Substitutions in a minibinder against an acyl carrier protein

The target was an acyl carrier protein from Nitrososphaerota.

Target sequence: MDKLEEIIAKNFELDPSQIKKEMTPADIETWDSLSQLNLISAIEKEFQIKLEIDEIFTVMKIGDIYDLLSKKGVL

Starting binder sequence: QEEERLWASKEDDGFFAEVRRVEDDDGNPYYILEFRYKEGGVYKTKTKDLNAPKEEQRDELFEFFEEVQEIREEIREERRRERERQQ

This is the structural model for those sequences.
Amino acid sequence: MDKLEEIIAKNFELDPSQIKKEMTPADIETWDSLSQLNLISAIEKEFQIKLEIDEIFTVMKIGDIYDLLSKKGVL
Amino acid sequence: QEEERLWASKEDDGFFAEVRRVEDDDGNPYYILEFRYKEGGVYKTKTKDLNAPKEEQRDELFEFFEEVQEIREEIREERRRERERQQ
Repeated sequence: MDKLEEIIAKNFELDPSQIKKEMTPADIETWDSLSQLNLISAIEKEFQIKLEIDEIFTVMKIGDIYDLLSKKGVL
Repeated sequence: QEEERLWASKEDDGFFAEVRRVEDDDGNPYYILEFRYKEGGVYKTKTKDLNAPKEEQRDELFEFFEEVQEIREEIREERRRERERQQ
């Protein structure tokens, strides 16, 4: 289990094995605007980066988080 | 004049928050933050237009939702106290 997966699971109160990259807020009951911003903050702290607002709003599914961090070179 | 819903919370205990993307008169995009909630039987709405300089918009976004969380927690605590008084 990687660190990003652990952070996502904790934020949404899910078992890590439940996380799929195609999942959206429609698939996750605990995913809303507040929990997404909390997730972004936790990721920024762990990977020591700061996401711009345009980047934050590109996140529509779990896989988008992985893509974004990969582009920033921290995954 | 077109609005696009980017994020929307599920309605939860009378709380609802969303983010919409809109265009201004010059065709530039900006974001509208909205939080609707029910307090004391009255439906209330808090909104914020993210039209500050780009480097400040992130801080305004987080500040808005920190305030949302505070309001939500205060209302939930008040509802819990009221239930206890009725027992």

All structures and outcomes here were predicted, not measured, and real binding may differ.

Round 1. Trp7Leu shrank a residue on the binder's first strand that had rested against the target's Ser33, Gln36, Leu37, Ile56 and Phe57. The variant gained predicted affinity and became the incumbent. Leucine kept target Ser33, Gln36 and Phe57, while binder Lys10 added a hydrogen bond to the target's Glu29 backbone. The smaller side chain may have let the strand settle better.

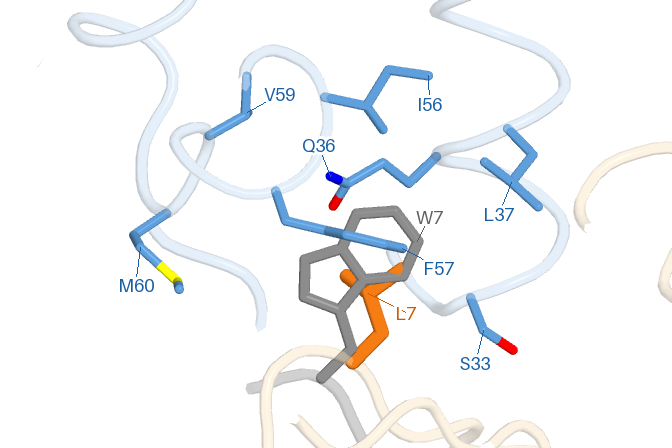
Trp7Leu, with the old side chain gray, the new one orange, and target residues including Ser33, Gln36 and Phe57 blue. These views use one predicted model apiece and draw its polar contacts as dashes; the text goes by what most predictions agree on, which may be fewer bonds.

Round 2. Asp12Ser on the first strand came with Arg58His and Val68Ala on the helix. Asp12 had lacked a steady partner, Arg58 had salt-bridged target Glu44 beside Lys50, and Val68 had touched target Leu34. Binding rose, per the model, and all three were kept. His58 hydrogen-bonded to Glu44, plausibly easing repulsion from Lys50, though its share of the gain was not isolated.

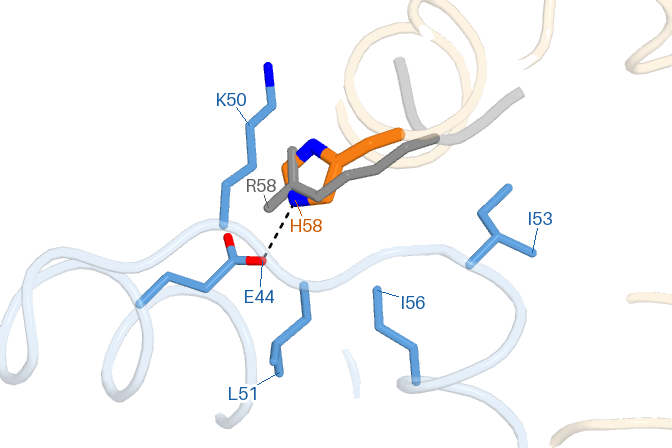
Arg58His beside target Glu44, Lys50 and Leu51.

Round 3. Lys10Arg replaced a first-strand lysine that had hydrogen-bonded to the target backbone at Pro25, Ile28 and Trp31. Computed binding was about unchanged, so the incumbent stayed. Arginine added a bond to target Glu29 and packed there instead of on Pro25, Trp31 and Asp32, apparently an even trade.

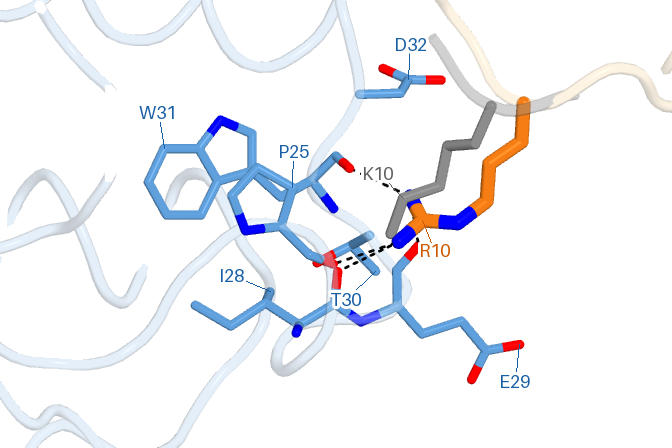
Lys10Arg with target Pro25 and Ile28 through Asp32.

Round 4. Glu18Gln on the second strand and Leu50Gln in a loop altered marginal contacts, while Arg72Val replaced a helix residue paired with target Asp32. The variant lost predicted affinity. Val72 only grazed target Leu34, and the missing salt bridge was a likely contributor.

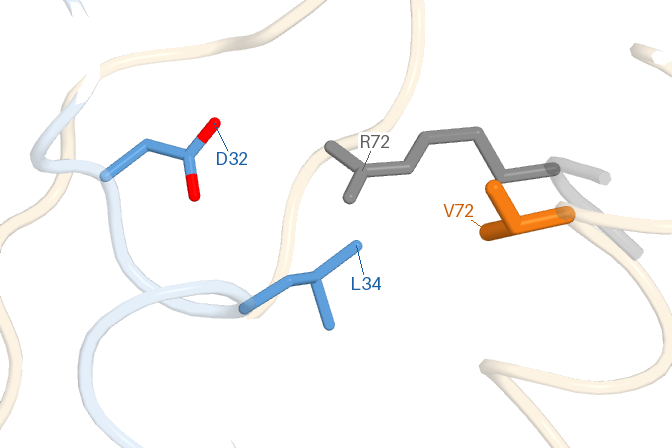
Arg72Val near target Asp32 and Leu34.

Round 5. Ala8Leu on the first strand was paired with Phe62Leu on the helix. Ala8 had touched target Pro25 and Asp32 and hydrogen-bonded to Ser33; Phe62 had covered target Leu37, Ile40 and Ile56. Binding dropped sharply, per the model. Leu8 met only Ser33, and Leu62 scarcely reached the target. Uncovering that hydrophobic patch may have hurt, but the two effects were not separated.

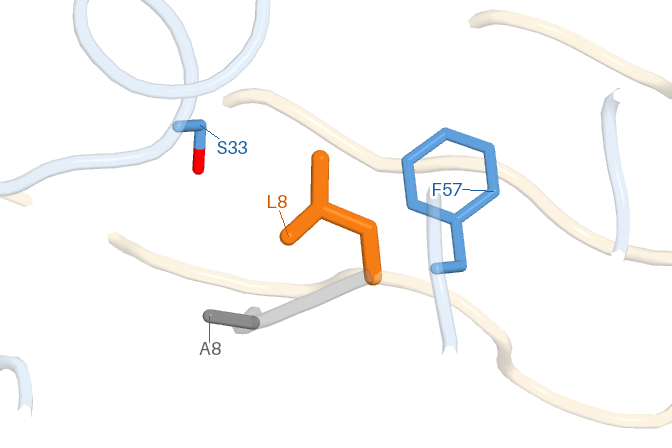
Ala8Leu near target Ser33 and Phe57, with the old binder laid onto the new pose.

Round 6. Ser9Lys and Ala17His changed the first two strands. Ser9 had brushed target Ser33, while Ala17 had bonded to it through the backbone and touched Leu34. Computed binding was weaker than the incumbent's. Lys9 found no partner. His17 contacted target Asp32, Ser33 and Leu34, but binder Ala8 lost a backbone bond to Ser33, suggesting that added bulk displaced the first strand.

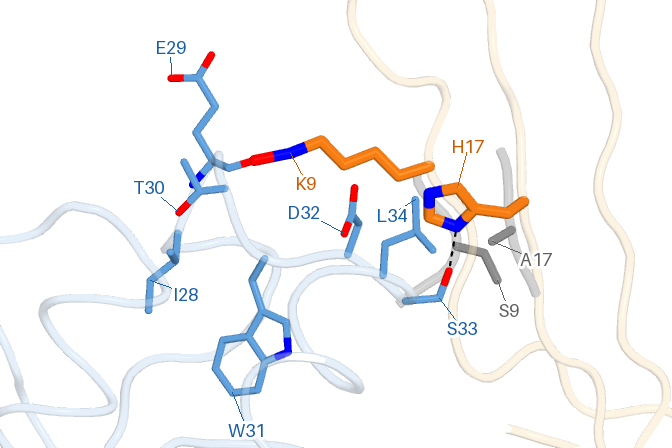
Ala17His and Ser9Lys with target Ile28 through Leu34.

Round 7. Leu61Arg and Ala68Glu put charges on the helix, where Leu61 had lain against target Ile53 and Phe57 and Ala68 had skimmed Leu34. The loss in predicted affinity was large. The binder could not be placed with confidence, so new contacts were unknown. Charges facing hydrophobic surface were a plausible cause.

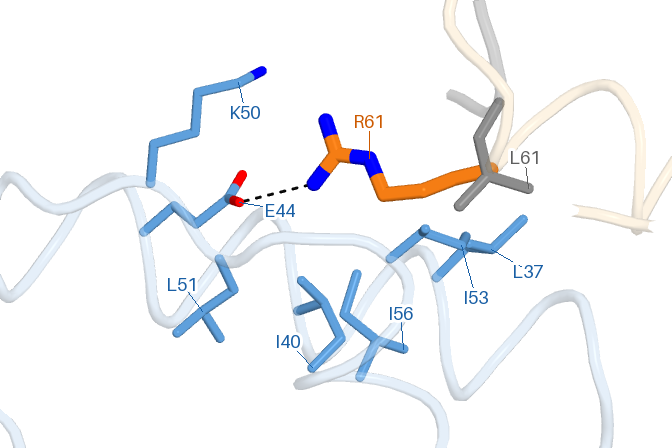
Leu61Arg with target residues including Leu37, Ile53 and Ile56.

Round 8. Ala8Ile joined the helix substitutions Gln69Val and Arg72Leu. Ala8 had bonded to target Ser33, Gln69 had grazed target Leu34 and Asn38, and Arg72 had paired with target Asp32. Modelled binding fell. Val69 packed against Leu34, but Ile8 hardly met Ser33 and the salt bridge vanished. Either loss could have contributed.

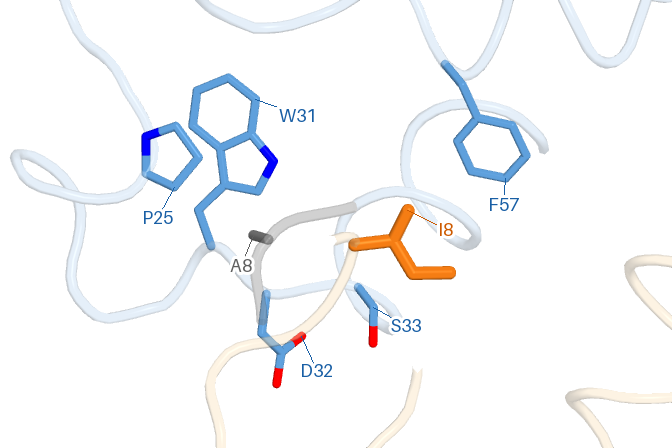
Ala8Ile near target Pro25, Asp32 and Ser33.

Round 9. Ala8Leu and Glu18Lys, both at positions that had met target Ser33, came with Phe65Tyr, where the helix had covered target Leu34 and Leu37. Predicted binding weakened relative to the incumbent. Tyr65 additionally reached target Asn38, but Lys18 had no steady contact and Leu8 only brushed target Trp31 and Asp32. The strands may have been poorly seated.

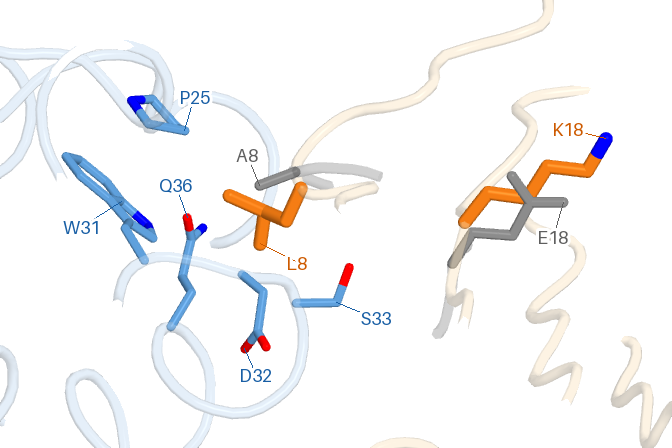
Ala8Leu and Glu18Lys with target Trp31, Asp32 and Ser33.

Round 10. Ala8Leu returned with Phe65Asn, enlarging the residue against target Pro25, Asp32 and Ser33 and removing the ring over Leu34 and Leu37. The variant made a large gain in predicted affinity and became the incumbent. Leu8 packed against target Pro25, Asp32, Ser33 and Gln36. Asn65 retained both leucine contacts and hydrogen-bonded to target Asn38. Since Leu8 had appeared in two losing variants, its fit probably depended on its companions, and the smaller Asn65 perhaps let the target settle closer.

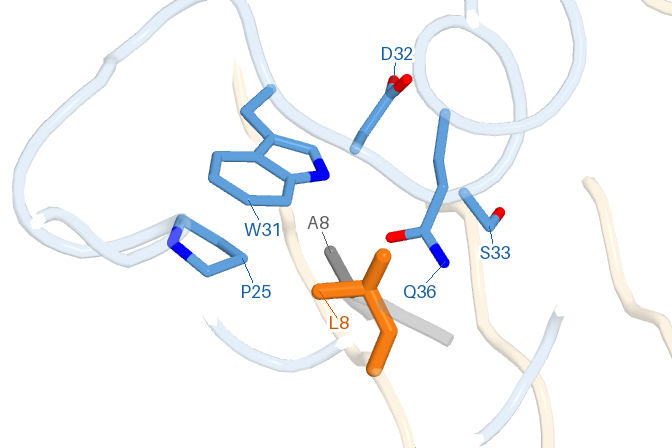
Ala8Leu among target Pro25, Asp32, Ser33 and Gln36.

Round 11. Lys10Arg, Ala17Leu and Lys48Arg were tried together. Lys10 had made four hydrogen bonds to the target backbone, Ala17 had touched target Asp32, and Lys48 on the fourth strand had no steady partner. Binding dropped steeply, per the model. Arg10 lost those bonds, Leu17 met target Ser33 and Leu34, and binder Leu8 left target Pro25 and Asp32, suggesting that the strands had shifted.

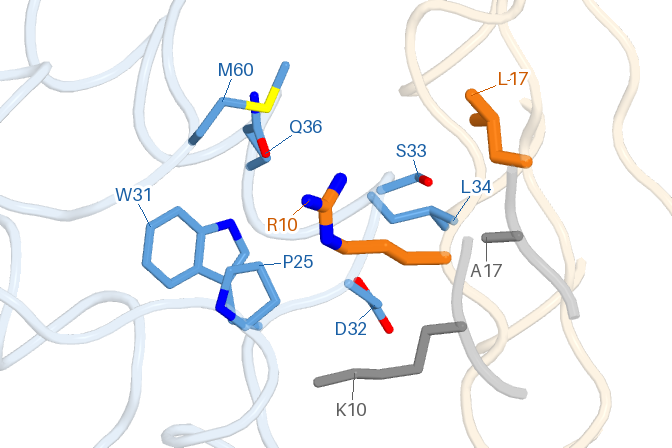
Lys10Arg and Ala17Leu with target Pro25 and Trp31 through Leu34.

Round 12. Lys10Arg again replaced the lysine holding the target backbone, alongside Gly40Asp in a loop and Lys48Arg, both at positions without steady contacts. Computed binding was far weaker than the incumbent's. Arg10 kept the backbone bonds, moving its packing to target Glu29, and the others stayed out of contact. The contacts did not explain so large a loss.

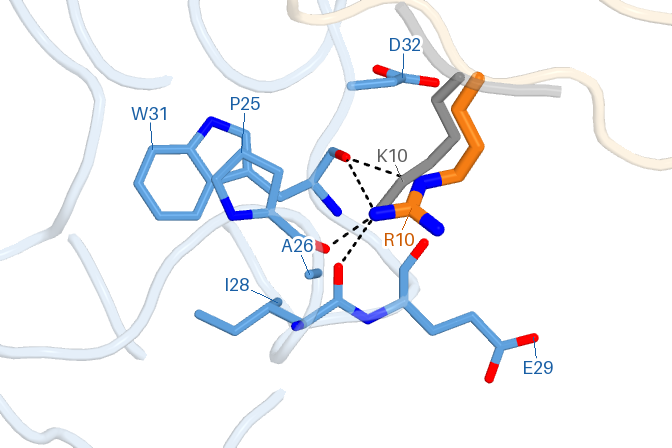
Lys10Arg beside target Pro25, Ile28, Glu29 and Trp31.

Round 13. Ala17Leu alone enlarged the second-strand residue resting on target Asp32. The variant suffered a large loss in predicted affinity. Leu17 engaged target Ser33 and Leu34, but binder Ala68 and Gln69 lost interactions with Leu34, and binder Tyr31 left target Phe57. As with histidine, bulk here seemed to disturb contacts elsewhere.

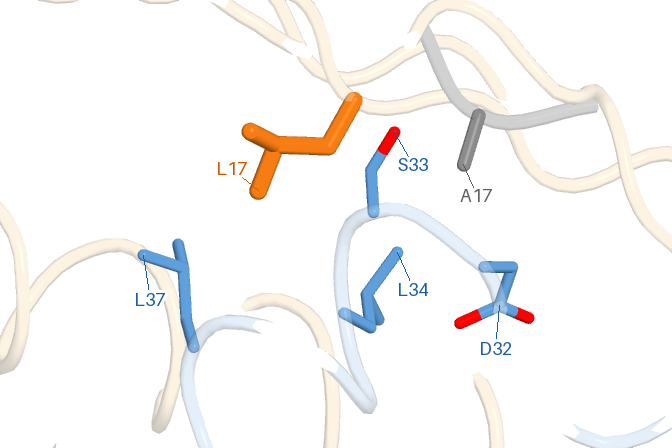
Ala17Leu near target Asp32, Ser33, Leu34 and Leu37.

Round 14. Arg5Thr, at a first-strand position without steady contacts, accompanied Lys10Arg and Phe62Leu. Lys10 had held the target backbone, and Phe62 had spanned target Leu37, Ile40, Ser41 and Ile56. Modelled binding fell sharply. Arg10 lost the bond to target Ile28 and Leu62 merely grazed Ser41, so both sites probably suffered.

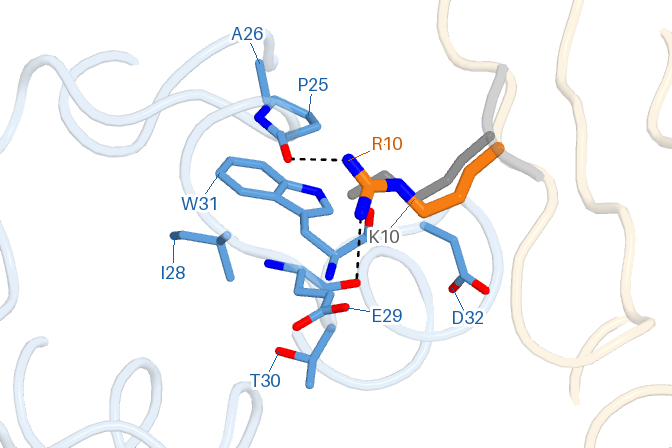
Lys10Arg with target Pro25, Ala26 and Ile28 through Asp32.

Round 15. Phe62Leu removed the same ring from the target's hydrophobic patch, while Arg85Glu changed a noncontacting residue near the helix end. Predicted binding weakened relative to the incumbent. Glu85 found no partner and Leu62 again only brushed target Ser41, which suggested that leucine was too small to cover the patch.

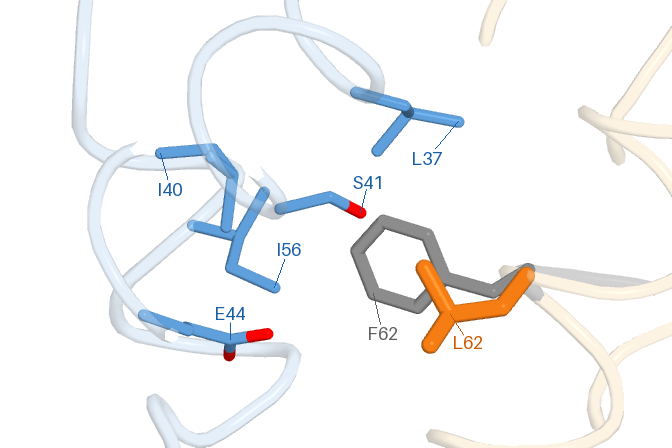
Phe62Leu facing target Leu37, Ile40, Ser41 and Ile56.

Round 16. Lys10Arg and Ala17Leu replaced the lysine bonded to the target backbone and the alanine against target Asp32. Predicted affinity showed a large loss. As in round 11, Arg10 gave up the lysine's bonds, Leu17 met target Ser33 and Leu34, and binder Leu8 lost packing. Given round 13, Leu17 could have been enough to cause the drop.

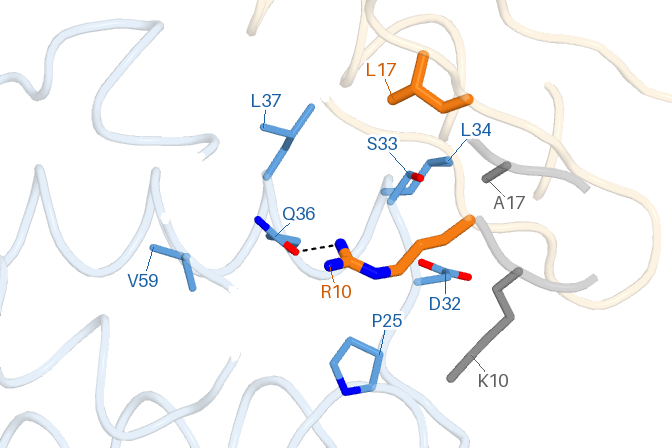
Lys10Arg and Ala17Leu near target Pro25, Asp32, Ser33 and Leu34.

The best design came from round 10. It carried Trp7Leu, Ala8Leu, Asp12Ser, Arg58His, Phe65Asn and Val68Ala, had a confidently modelled interface, and was predicted to bind far better than the start.

Final sequence: QEEERLLLSKESDGFFAEVRRVEDDDGNPYYILEFRYKEGGVYKTKTKDLNAPKEEQHDELFEFNEEAQEIREEIREERRRERERQQ

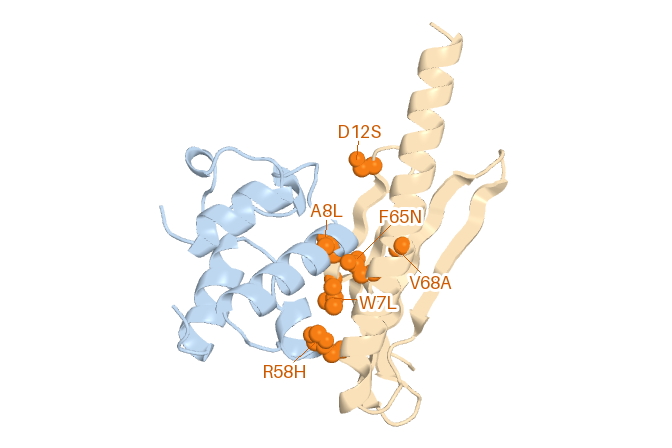
The final complex, with the target pale blue, the binder pale orange and side chains that differ from the start as orange spheres.

On the binder's helix, the predictions favored hydrophobic cover, with Leu61 against target Leu37, Ile53 and Phe57, and aromatic Phe62 over target Leu37, Ile40 and Ile56. Polar partners surrounded this patch: binder His58 for target Glu44, binder Asn65 and Gln69 for target Asn38, and binder Arg72 and Lys54 for target Asp32 and Asp54, respectively.

On the strands, they favored leucine over tryptophan at position 7, a small alanine at 17, and lysine at 10 to bond with the target backbone, where arginine at best broke even. Leucine at 8 was favored only alongside Asn65. The predictions argued most directly against bulk at 17. From combined substitutions only, they also argued against charges at 61 and 68, shrinking Phe62, and giving up the salt bridge at 72.